# Fitting a nanobody to the strands of a bacterial pleckstrin homology domain

A surface made largely of β-strands poses a mixed chemical problem. Nonpolar and aromatic side chains lie close to positively charged ones, and exposed backbone groups lose their hydrogen bonds to water when a binder covers them. The site considered here, on a pleckstrin homology domain-containing protein from Bacillaceae, is such a surface. All structures and binding effects below are computational predictions, with no experimental measurement behind them.

Target sequence: MRFIAQHPYIKVSRQIKWTEQKIIEEELSLILYEDRIETQFHVHYIRDVWDVSYKSTSAGTGLLYLHTRSGVNAFYVKQNPSQFIDHFIKIKASL

Starting nanobody (VHH): EVQLVESGGGVVQPGGSLRLSCVASRIPYIILVMAWYRQTPGNQRDWLATIDIDGSTSYADSVKGRFTVSRDNAKNTVYLQMNSLRPEDTALYYCRDNVNDYWGQGTLVTVSS

Residues are numbered sequentially along each chain, without an antibody numbering scheme. In the starting model, the binder's CDR1 lies against target V12, I23, L63, Y65 and Y76, CDR2 faces target K55, and CDR3 reaches target V12, S13, V72, N73 and Y76. Each candidate carries one or more replacements in the binder and is compared with its parent, the best design up to that point.

## S56D

The prediction is that S56D greatly strengthens binding. In CDR2, S56 hydrogen-bonds to target K55, and the aspartate turns this contact into a salt bridge, joining the binder's D52 and D54 around the same lysine. New packing also appears, with binder L32 against target T61 and binder I53 and D54 against target T57. Charge complementarity and a better-seated loop probably both contribute. This candidate becomes the parent.

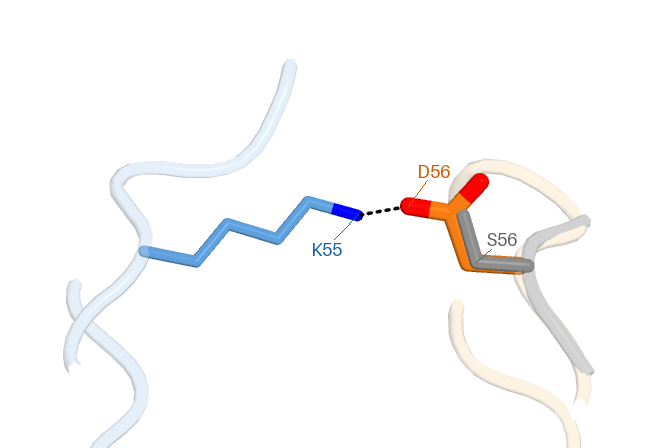
S56D beside target K55, with the old side chain in gray, the new one in orange and target residues in blue. Each close-up shows one of several predicted models, with close polar atoms joined by dashes; the text counts only contacts that most of the models share.

## D52W

Under D52W, predicted binding to the target is far worse. The parent's D52, in CDR2, forms a salt bridge with target K55 and a hydrogen bond with target Y65. With tryptophan, no reliable binding pose emerges. The likely causes are the lost charge and the difficulty of fitting an indole ring into an aspartate's space. The parent is kept.

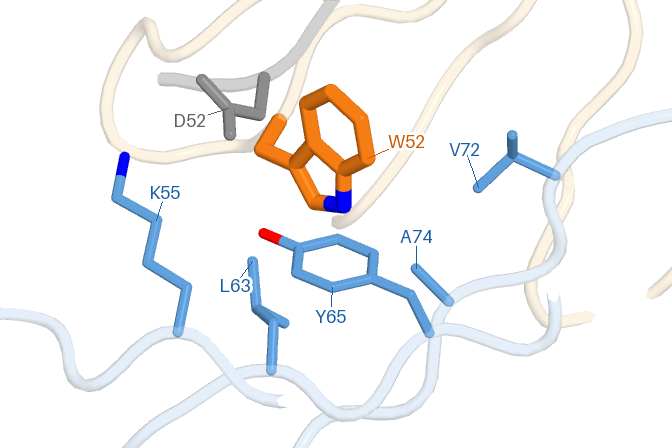
D52W with target K55, L63, Y65, V72 and A74.

## D52Y and Y102L

With D52Y and Y102L together, the nanobody is expected to bind far more loosely. Tyrosine removes the carboxylate that pairs with target K55, while leucine replaces a CDR3 ring that only grazes target V12 and S13. The complex cannot be modelled with confidence. The result resembles that of D52W, but the share of each replacement is unknown, and neither is retained.

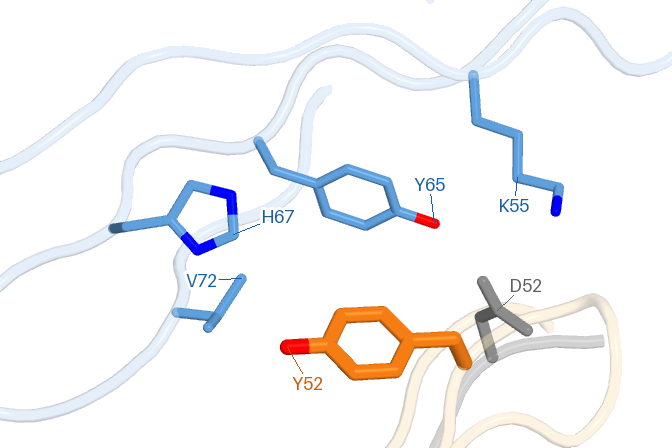
D52Y with target K55, Y65, H67 and V72.

## D54S

D54S is predicted to weaken binding. In CDR2, D54 forms a salt bridge with target K55, packs against that lysine and target T57, and hydrogen-bonds to the side chain and backbone of target S58. Serine offers only a hydrogen bond to the lysine, and the packing of binder L32 on target T61 and binder I53 on target T57 disappears. The aspartate seems both to supply charge and to hold the loop in place, and it stays.

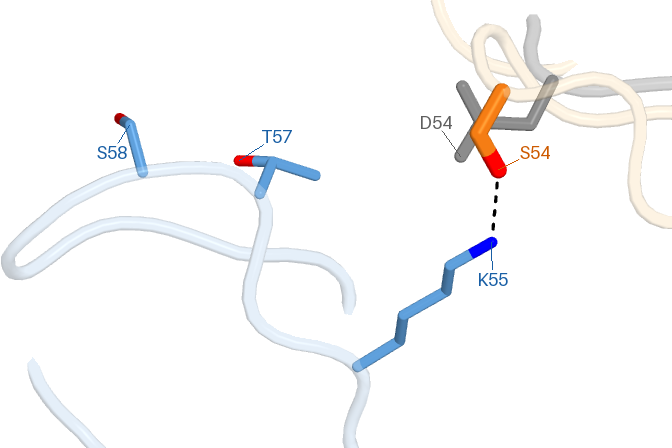
D54S with target K55, T57 and S58.

## N100D

Under N100D, computed binding is far poorer. N100, in CDR3, packs against target V12 and hydrogen-bonds to its backbone, whereas the aspartate candidate has no dependable pose. The side chains are nearly the same shape, but aspartate cannot donate a hydrogen bond as the amide can, and its charge is costly to bury. Either difference could account for the loss. The parent is unchanged.

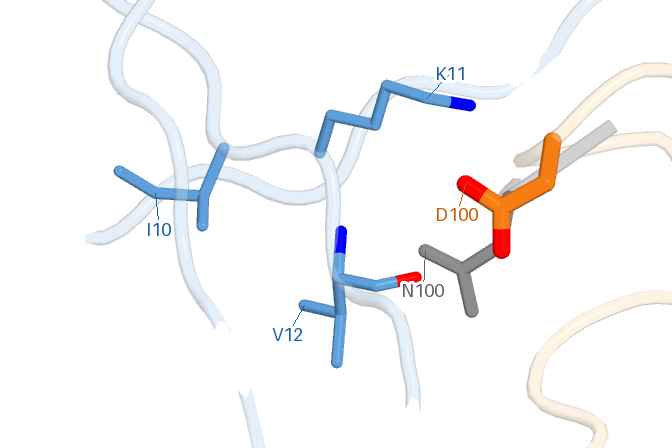
N100D with target I10, K11 and V12.

## L32N and D52A

Carrying L32N and D52A, the binder is expected to hold the target much more loosely. In the parent, L32 of CDR1 packs against target T61, L63 and Y76, and D52 engages target K55 and Y65. The pair puts a polar amide on a largely nonpolar patch and removes a salt-bridging group, and the placement of the binder becomes uncertain. Either replacement could be responsible, and both are dropped.

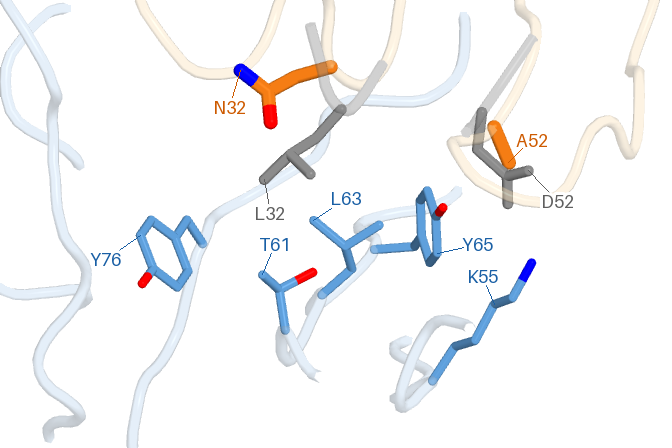
L32N and D52A, laid onto the parent's pose, with target K55, T61, L63, Y65 and Y76.

## L32Y

The models indicate that L32Y sharply weakens binding. Tyrosine still touches target T61 and Y76 and reaches target A59, but it gives up the leucine's contact with target L63. Together with the preceding candidate, this suggests that the patch suits a medium-sized aliphatic side chain better than a polar or bulky one. Leucine is kept.

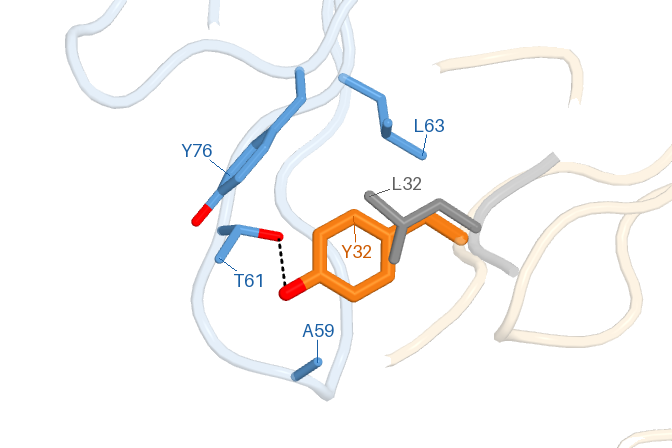
L32Y with target A59, T61, L63 and Y76.

## R96K

Under R96K, predicted binding is essentially unaffected. In the parent, this CDR3 arginine only brushes target N73, and lysine makes no lasting contact. Binder D101 gains a salt bridge with target K11, while binder N98 and V99 lose their contacts with target A74. These shifts may offset one another, and the replacement is not carried forward.

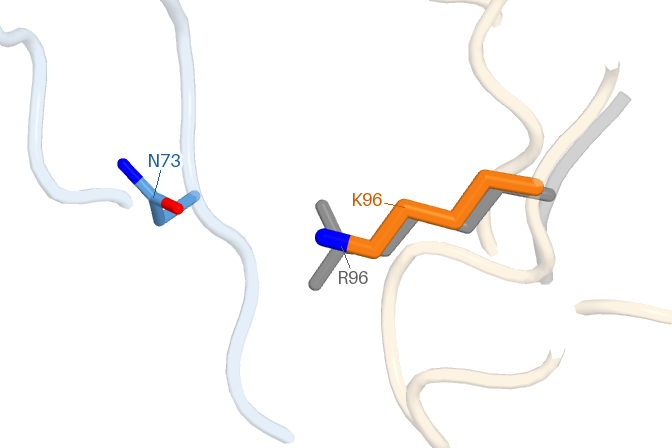
R96K beside target N73.

## Y102D

As for Y102D, the binder is predicted to grip the target far more loosely, and it finds no convincing pose. The tyrosine's faint contacts with target V12 and S13 do not explain so large an effect. The ring may instead support the conformation of CDR3, a role that aspartate, and perhaps the earlier leucine, would fill poorly. The parent stands.

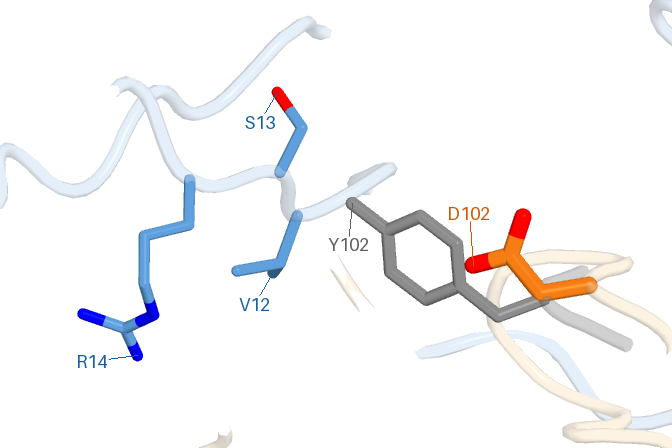
Y102D with target V12, S13 and R14.

## P28I and T50N

The prediction is that P28I and T50N together strengthen binding by a large margin. In CDR1, proline packs only against target I23, whereas isoleucine also reaches target R14, Q21 and K22. In CDR2, threonine scarcely meets target V72, whereas asparagine hydrogen-bonds to its backbone. Binder Y29 gains packing on target S13 and binder D54 on target S58, although binder D52 loses its hydrogen bond to target Y65.

Wider packing and an added backbone partner are both plausible sources of the gain, but their contributions cannot be separated. Both replacements enter the new parent.

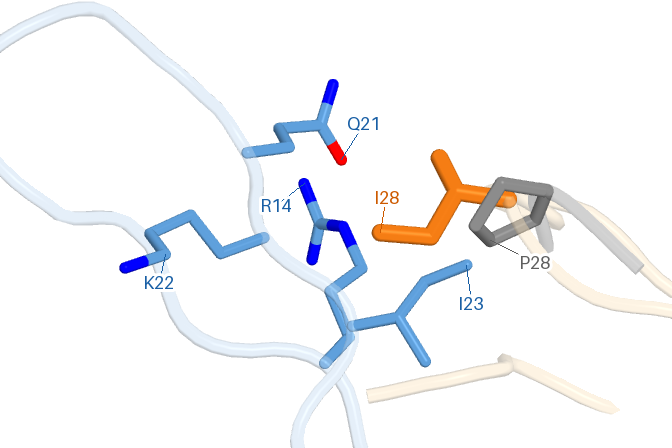
P28I with target R14, Q21, K22 and I23.

## S58F

Under S58F, modelled binding to the target is better. The binder's S58, in CDR2, has no persistent contact, while phenylalanine packs against target Y65, H67 and V72. Covering this aromatic and aliphatic patch with a ring appears to outweigh the loss of packing between binder Y29 and target I23. This candidate becomes the parent.

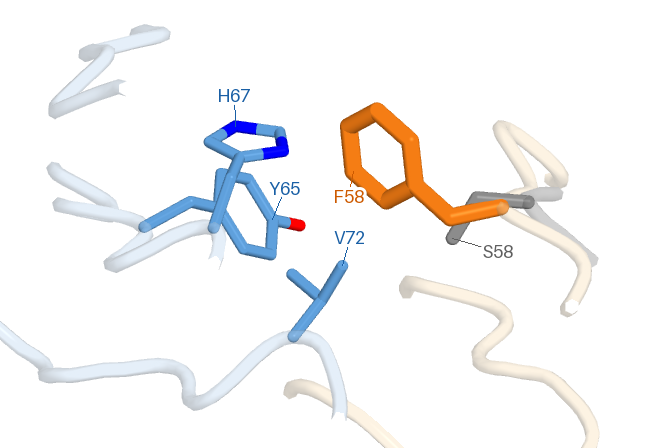
Binder replacement S58F with target Y65, H67 and V72.

## N100P

With N100P, the nanobody is expected to bind far less tightly. Proline still packs against target V12 but makes no hydrogen bond to its backbone. Binder I28, V33 and I53 lose packing on target K22, Y65 and A59 respectively, while binder Y29 regains target I23 and binder D52 regains target Y65. Proline may distort the loop, but it also shares with aspartate the lack of a hydrogen-bond donor, which points to the amide as the useful feature. Asparagine stays.

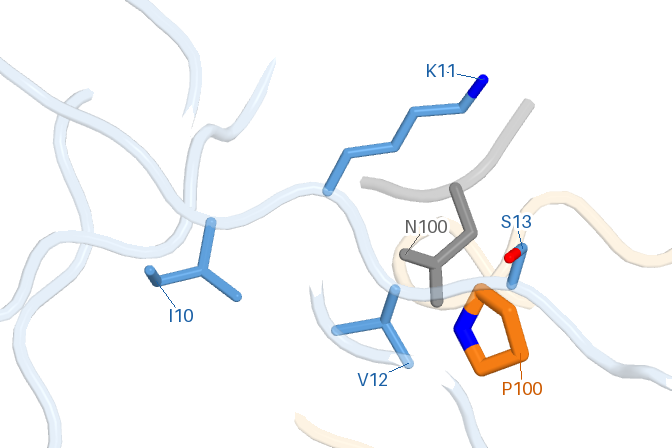
N100P with target I10, K11, V12 and S13.

## N98L

N98L is predicted to leave binding about the same. In CDR3, N98 hydrogen-bonds to the backbone of target V72 and A74, and leucine instead packs against the alanine. Binder N50 likewise exchanges its hydrogen bond to target V72 for packing, and binder I53 loses touch with target A59. Nonpolar contact apparently compensates for hydrogen bonding here. The parent is retained.

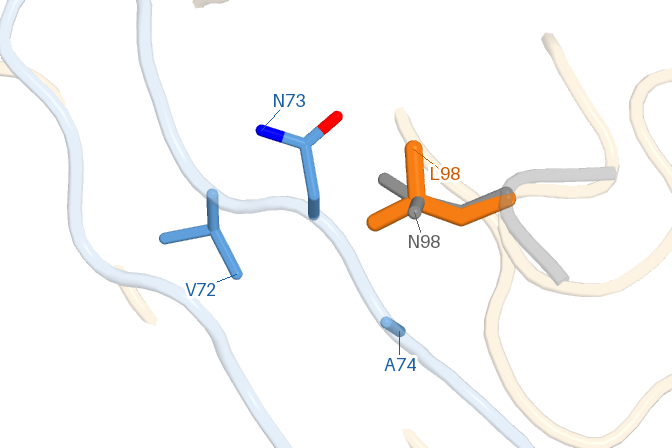
N98L with target V72, N73 and A74.

## I28V

Under I28V, computed binding hardly changes. The shorter valine keeps the packing against target R14 and I23 but no longer reaches target Q21 or K22, which suggests that those outer contacts add little. Isoleucine remains in the parent.

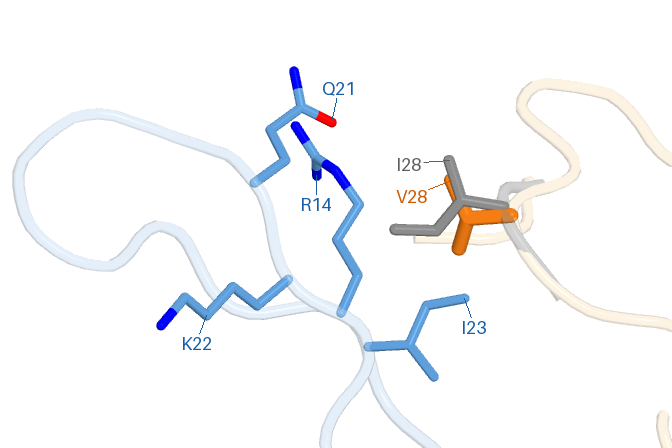
I28V with target R14, Q21, K22 and I23.

## I28L

The I28L candidate is expected to bind much as the parent does. Leucine packs against target R14, Q21 and I23, missing only target K22. All three branched aliphatic residues touch target R14 and I23, so the exact shape at this position seems to matter little. The replacement is not adopted.

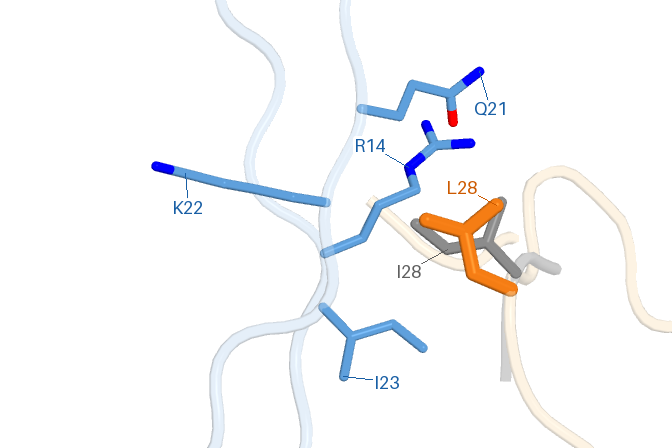
I28L with target R14, Q21, K22 and I23.

## I53L and D56S

The calculations indicate that I53L and D56S together greatly weaken binding. In CDR2, I53 packs against target T57 and A59, whereas leucine keeps no stable contact. Serine at position 56 reduces the salt bridge with target K55 to a hydrogen bond. Binder L32, V33 and D54 lose packing on target T61, Y65 and T57 respectively, though binder D52 recovers its hydrogen bond to the tyrosine. Reversing the favorable S56D probably contributes, but the effect of I53L alone is unknown. Neither replacement is kept.

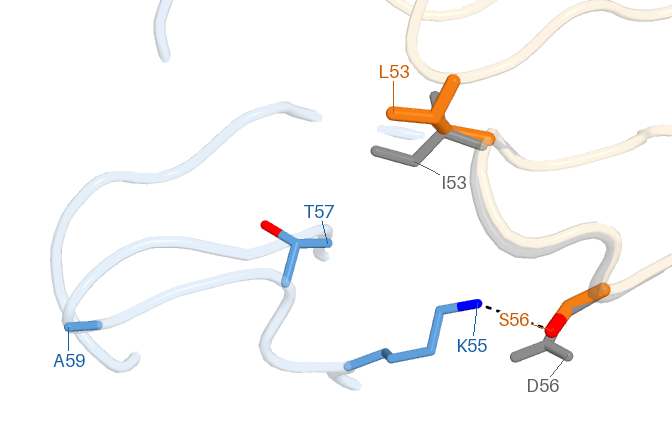
I53L and D56S with target K55, T57 and A59.

## The resulting design

The best design overall carries P28I, T50N, S56D and S58F. Its interface is modelled with confidence, and its predicted binding is far better than that of the starting nanobody.

Final sequence: EVQLVESGGGVVQPGGSLRLSCVASRIIYIILVMAWYRQTPGNQRDWLANIDIDGDTFYADSVKGRFTVSRDNAKNTVYLQMNSLRPEDTALYYCRDNVNDYWGQGTLVTVSS

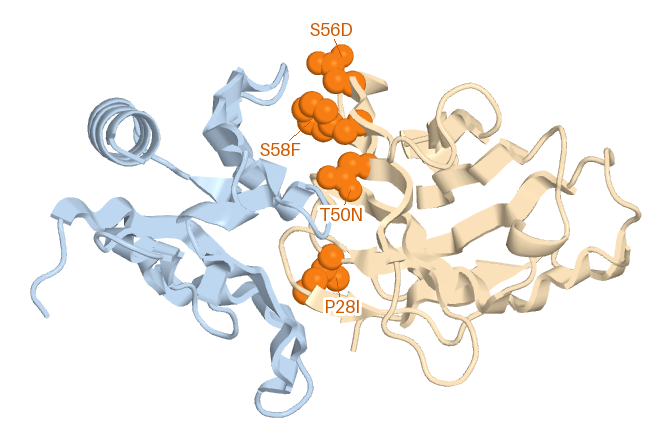
The final complex, with the target in pale blue, the binder in pale orange and the side chains that differ from the start as orange spheres.

## What the target asks of a binder

The predictions favor aspartates at binder positions 52, 54 and 56, gathered around target K55. Beside them, they favor leucine at 32 on target T61, L63 and Y76, and phenylalanine at 58 on target Y65, H67 and V72. In CDR3, asparagine at 100 is preferred against the backbone of target V12, and tyrosine at 102 is worth keeping despite its sparse contacts.

A branched aliphatic residue at 28 and asparagine at 50 are favored as a pair, with isoleucine, valine and leucine about equal at 28. Position 96 accepts arginine or lysine, and position 98 asparagine or leucine. Isoleucine at 53 is the cautious choice, since it is never replaced alone.

The same predictions argue against removing negative charge around target K55, placing bulky rings at binder positions 32 or 52, and introducing aspartate or proline at 100 or aspartate at 102.